The target is bacterial mercuric reductase.

Target sequence: MRCPHLQSSCSVINVNKLYYARRTALAIVFSDPNIAMVGRRFSAIPESEAVIGEADFERQGRALAAGTNRGTLRIYGDKESGLLLGAEMCAPEGEHLAHLLALAVHQRLSVRDLLGMPFYHPVIEEGLRTALRDLAKQLPGKAISDLATCEGFGNSALD

Starting binder: MSDDEFVVFRLRVDKDLDEEEKRRKAIKLFKKILRYVGDLSPEMFETALRQYEERAKKGDYSGAINLALSDYSPDDVKETIEVDD

The structures and binding effects described here are plausible, but they were predicted, not measured.

## Step 1: R55Q/I65F

According to the prediction, R55Q/I65F made the binder better at holding the target. On binder helix 2, Q55 kept the arginine's packing and backbone hydrogen bond with target D32, while loop position 65 had no steady contact before or after. The pose shifted, but these contacts did not explain the gain. This variant became the template, the best design so far and the basis for further replacements.

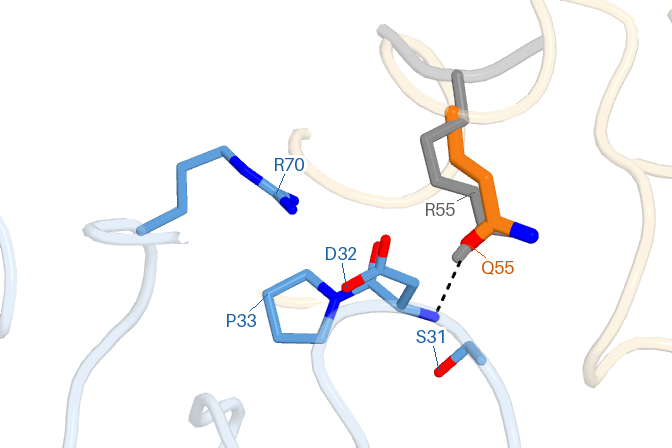
R55Q near target S31, D32, P33 and R70, with the old side chain gray, the new one orange and target residues blue. The close-ups each come from a single predicted structure, whose polar contacts are dashed; some don't hold up in repeat predictions, and the text doesn't count them.

## Step 2: Q55E/L69F

Q55E/L69F was a predicted loss for binding. In a shifted pose, binder E55 formed a salt bridge with target R70, and F69 newly packed against target A27. However, the hydrogen bond to the target D32 backbone disappeared, perhaps because glutamate lacks glutamine's donor group. The template stayed unchanged.

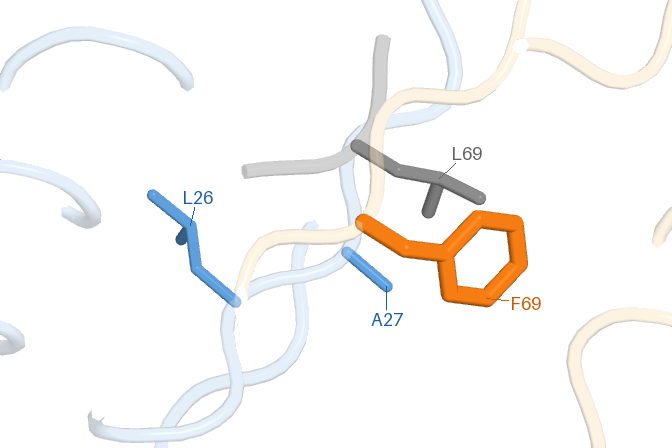
L69F near target L26 and A27, with the old binder overlaid on the new pose.

## Step 3: A68Q/S70P

The A68Q/S70P variant was expected to bind more tightly than the template, and replaced it. Binder position 70 lost its hydrogen bond to the target T24 backbone, and neither new residue made steady contact. The binder adopted a different pose. Proline may have helped by restricting the loop, though the contacts offered no explanation.

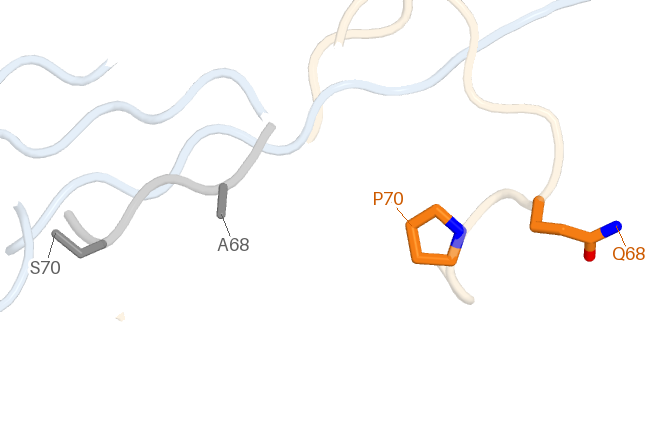
S70P and A68Q, with the old binder overlaid on the new pose and no target residue close enough to draw.

## Step 4: G38M/T47E/Q51L/L67A

Applied to the template, G38M/T47E/Q51L/L67A favored modelled binding, and all four were carried forward. Binder G38 had only grazed target M37, whereas M38 covered the largely hydrophobic patch of A27, I28, V29, I35, A36 and M37. Binder E47 kept its packing on target C90, reached G71 and hydrogen-bonded to T72. Binder L51 still packed against target P33, R70 and C90 but gave up a hydrogen bond to R70, while position 67 made no steady contact.

Nearby, binder D39 gained hydrogen bonds to the backbone of target F42 and S43. Filling the hydrophobic patch plausibly helped, but no replacement was tested alone.

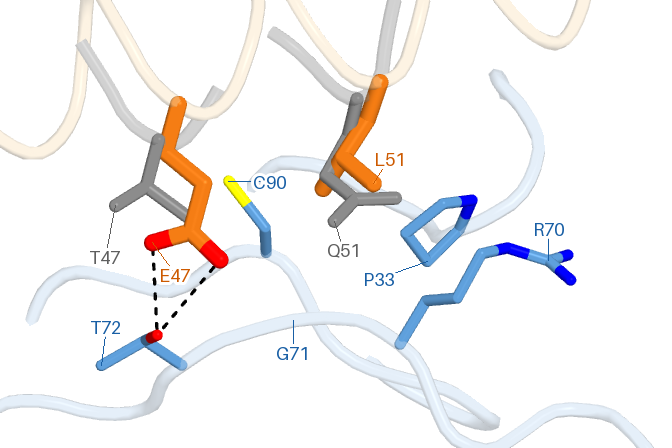
Q51L and T47E near target P33, R70, G71, T72 and C90.

## Step 5: D39N/Q55R

From what the model said, D39N/Q55R likely diminished binding severely. Binder N39 kept contacts with target R41 and S43 but lost the bonds to the F42 and S43 backbone. Binder R55 traded its hydrogen bond to the target D32 backbone for a salt bridge. As in step 2, a new charge pair did not ensure a predicted gain.

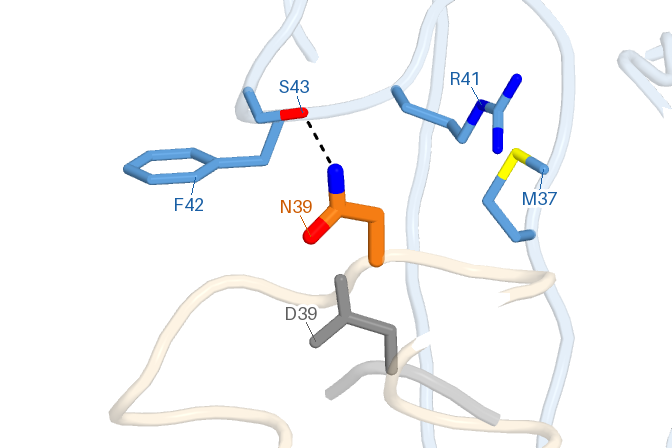
D39N near target M37, R41, F42 and S43.

## Step 6: F30W/E47N

F30W/E47N was predicted to make the binder much worse at holding the target. On binder helix 1, F30 had packed against target V29 and I35, but the bulkier W30 kept only V29. The shorter binder N47 lost target G71 and C90 and merely brushed T72. Either misfit could have caused the accompanying pose shift.

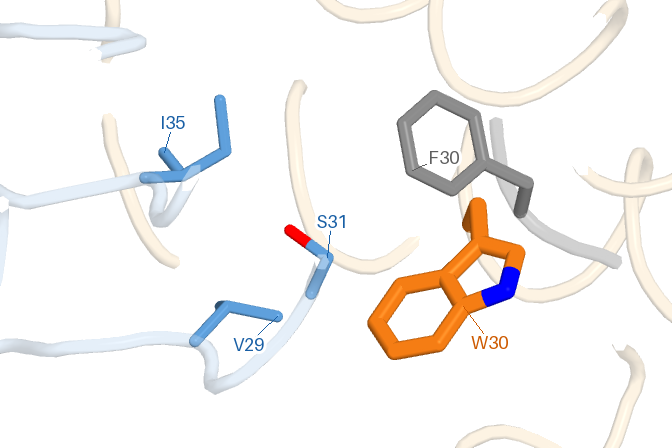
F30W near target V29, S31 and I35.

## Step 7: D3S/L11E/M44Q/Q55E

D3S/L11E/M44Q/Q55E was a large computed loss for binding, and no reliable pose emerged. In the template, binder M44 nestled among target T72, R74, E88, M89 and C90, where a polar amide might fit poorly. Binder L11 paired with the target S9 backbone, Q55 bonded to D32 and D3 hardly reached K17, so the cause remained uncertain.

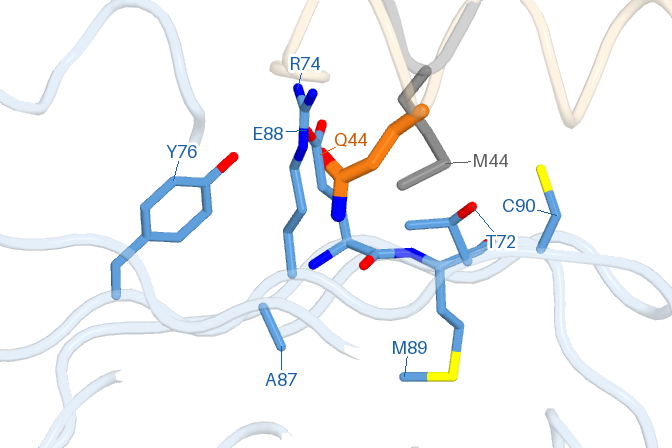
M44Q overlaid on the earlier pose, near target T72, R74, Y76 and A87 to C90.

## Step 8: K15Q/V37I/S41N/L51A

The K15Q/V37I/S41N/L51A variant was expected to bind far less tightly than the template. Binder N41 lost serine's side-chain hydrogen bond to target E88, and the small A51 kept target P33 but lost R70 and C90. Binder I37 exchanged packing on target I13 for a backbone hydrogen bond to R41, while position 15 remained peripheral. The losses at 41 and 51 seemed the likeliest causes.

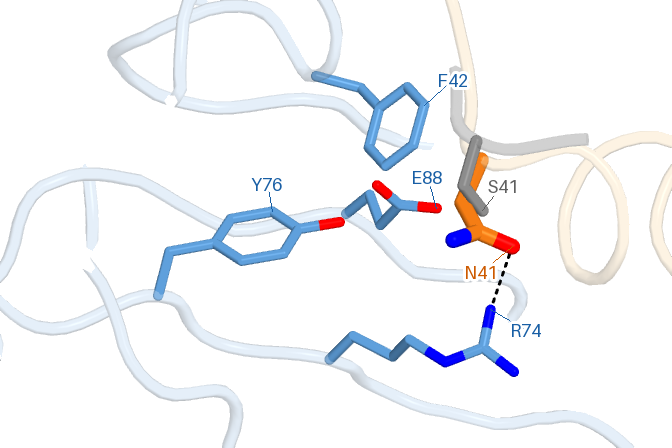
S41N near target F42, R74, Y76 and E88.

## Step 9: G63F/D75A

On the template, G63F/D75A disfavored predicted binding. Binder loop residue F63 packed against target V29, which glycine had only skimmed, and position 75 had no steady contact. The pose shifted, and binder L34, M38 and D39 each lost a contact, suggesting that the added ring displaced better interactions.

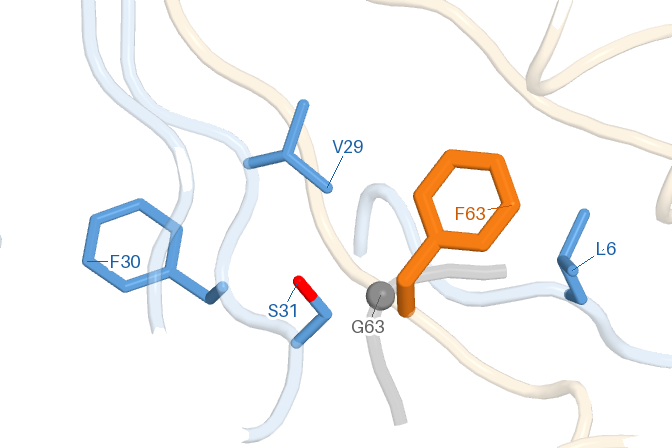
G63F near target L6, V29, F30 and S31.

## Step 10: D4G/N66A

By the model's account, D4G/N66A likely weakened binding. Binder D4 had packed against and hydrogen-bonded to target N14, and glycine did neither, which may explain the decline. Binder position 66 touched the target only faintly with either residue.

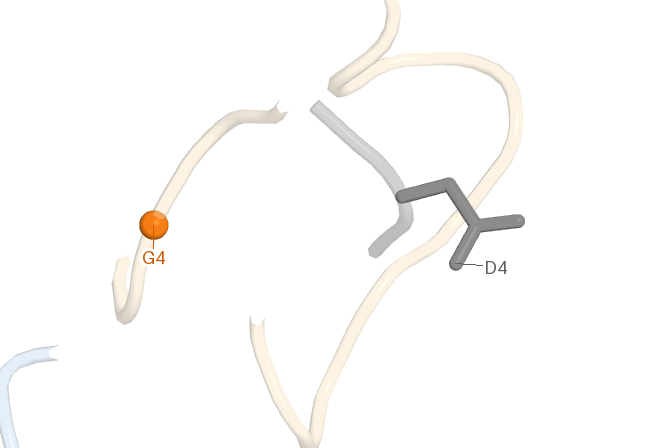
D4G, with the old binder overlaid on the new pose and no target residue close enough to draw.

## Step 11: M1G/D14N/K15P/N66A

According to the prediction, M1G/D14N/K15P/N66A worsened the binder's hold on the target. None of these binder positions had made firm contact. A66 gained a backbone hydrogen bond with target I28, but the pose shifted and binder Q55 stopped packing against target D32. The effect may therefore have been indirect.

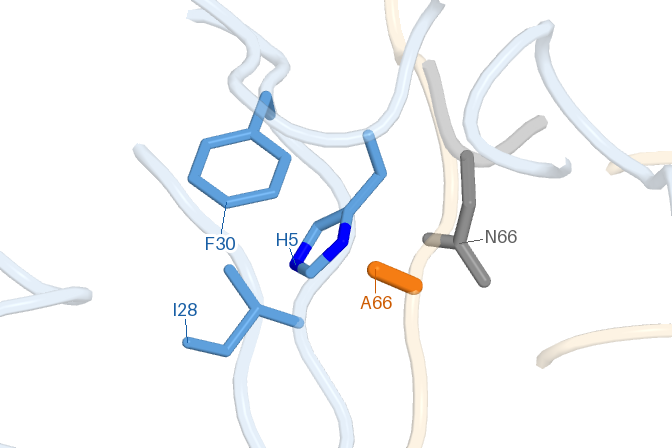
N66A near target H5, I28 and F30, with the old binder overlaid on the new pose.

## Step 12: S2P/A48S

S2P/A48S was a modelled loss for binding. Binder position 2 had no steady contact, and S48 still packed against target I35. A hydroxyl may have suited that hydrophobic neighbor poorly, since the pose shifted and binder E47 and L51 both left target C90.

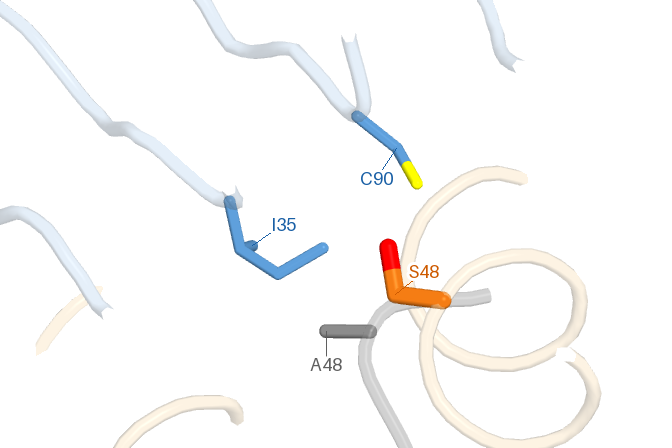
A48S near target I35 and C90.

## Step 13: V13I/D14V/E54R/P70S

The V13I/D14V/E54R/P70S variant was expected to bind less tightly than the template. Binder position 13 lost its strand pairing with target Q7, and V14 made no steady contact. Binder R54 sat beside target R70, probably causing repulsion. Binder S70 exchanged proline's packing on target V12 for a backbone bond with L26.

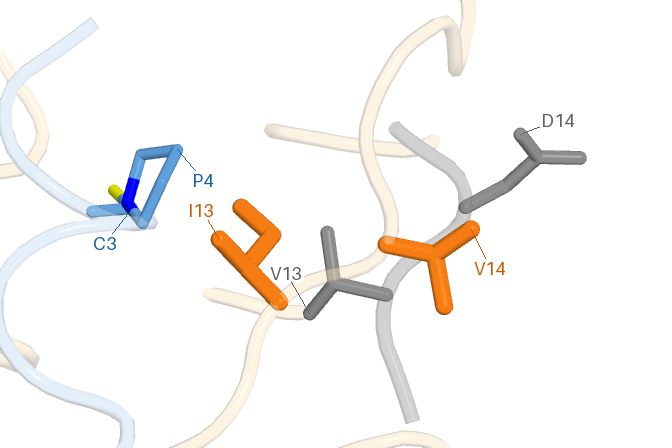
V13I and D14V near target C3 and P4, with the old binder overlaid on the new pose.

## Step 14: S41Q/L51M/E54F/Y72H

Applied to the template, S41Q/L51M/E54F/Y72H strongly disfavored computed binding and left no trustworthy pose. Binder S41 had bonded to target R74 and E88, L51 had packed around P33, Y72 had rested on V12, and E54 had grazed R70. Together with step 8, this hinted that position 41 needed a small side chain, although both tests involved other replacements.

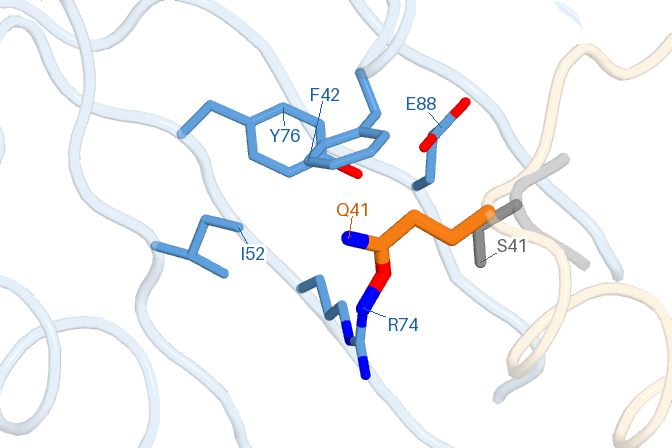
S41Q near target F42, I52, R74, Y76 and E88.

## Step 15: D39G/L40F

The model indicated that D39G/L40F likely diminished binding. Binder F40 packed against target I35, A36 and E88, which leucine had barely reached. Binder G39, however, retained only a backbone bond with target S43, losing R41 and F42. As in step 5, removing the aspartate may have loosened this loop.

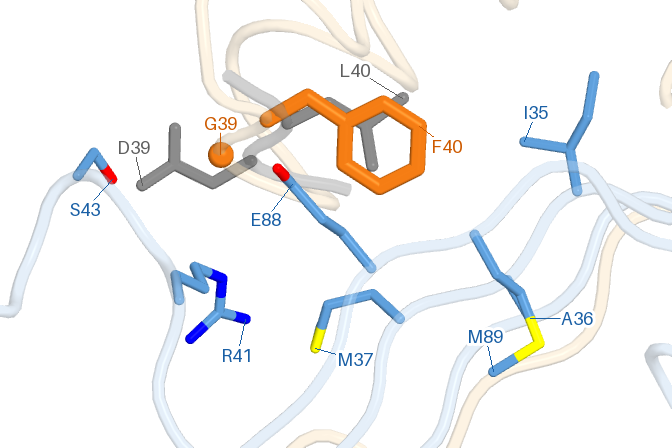
L40F and D39G near target I35 to M37, R41, S43, E88 and M89.

## Step 16: E5S/M44L

In the prediction, E5S/M44L made the binder worse at holding the target. Binder S5 lost glutamate's salt bridge to target K17 and its backbone pairing with V15. Binder L44 kept target E88 and M89 but lost T72, R74 and C90, suggesting that a branched side chain could not match methionine's reach.

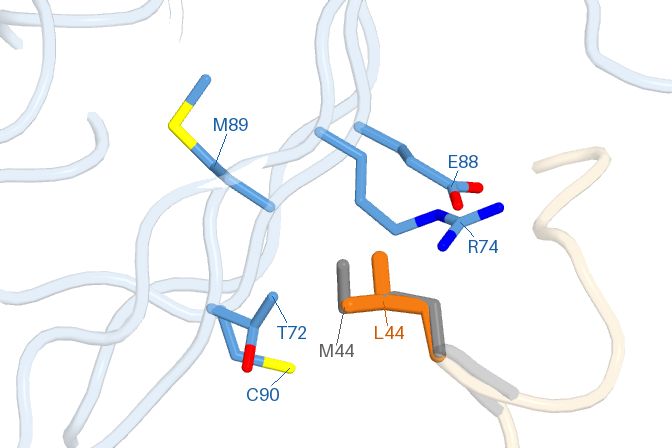
M44L near target T72, R74, E88, M89 and C90.

## Step 17: L11M/V13H

L11M/V13H was predicted to be roughly binding-neutral and was not kept. Binder M11 and H13 preserved the backbone hydrogen bonds with target S9 and Q7, and H13 added a bond to S9. These strand positions apparently tolerated new side chains as long as the pairing survived.

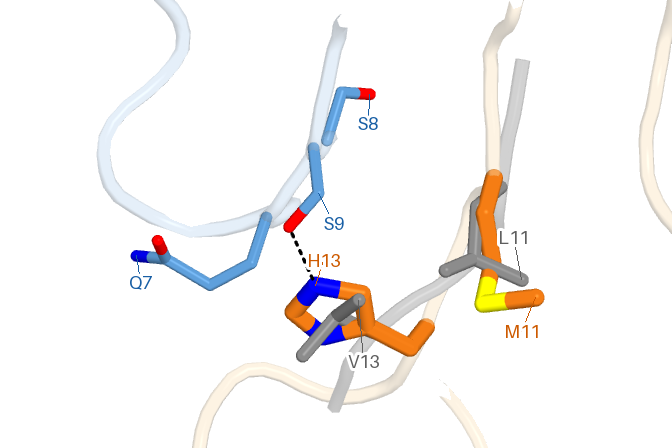
V13H and L11M near target Q7, S8 and S9.

## What the predictions favor

The best design was the step 4 template, carrying G38M/T47E/Q51L/R55Q/I65F/L67A/A68Q/S70P, and it was predicted to bind far better than the starting binder.

Final binder: MSDDEFVVFRLRVDKDLDEEEKRRKAIKLFKKILRYVMDLSPEMFEEALRLYEEQAKKGDYSGAFNAQLPDYSPDDVKETIEVDD

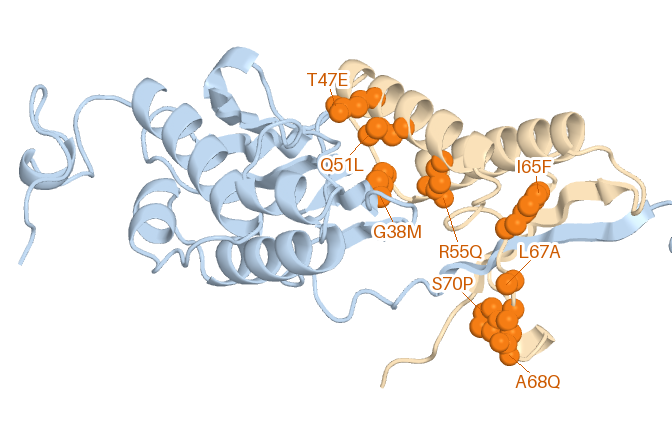
The final complex, with the target pale blue, the binder pale orange and side chains that differ from the start as orange spheres.

Its confidently modelled interface paired binder residues 5 to 13 with the backbone of target Q7 to V15, with acidic binder D4 and E5 meeting target N14 and K17. Around target V29 and I35, the predictions favored hydrophobic binder residues: F30, L34, a long M38 and a small A48. Around target C90, they favored a flexible M44, a far-reaching E47 and a nonpolar L51. The polar contacts came from binder D39 against target R41 to S43, a small S41 bonding to R74 and E88, and a neutral Q55 bonding to the D32 backbone.

The predictions argued against added bulk at binder positions 30, 41 and 63, shorter side chains at 44, 47 and 51, removing the aspartate at 39, and placing a positive charge at 54 beside target R70. Because replacements always came in groups, these preferences are inferences. Overall, the predictions favored keeping the strand pairing, hydrophobic packing and loop hydrogen bonds intact over gaining a new contact at their expense.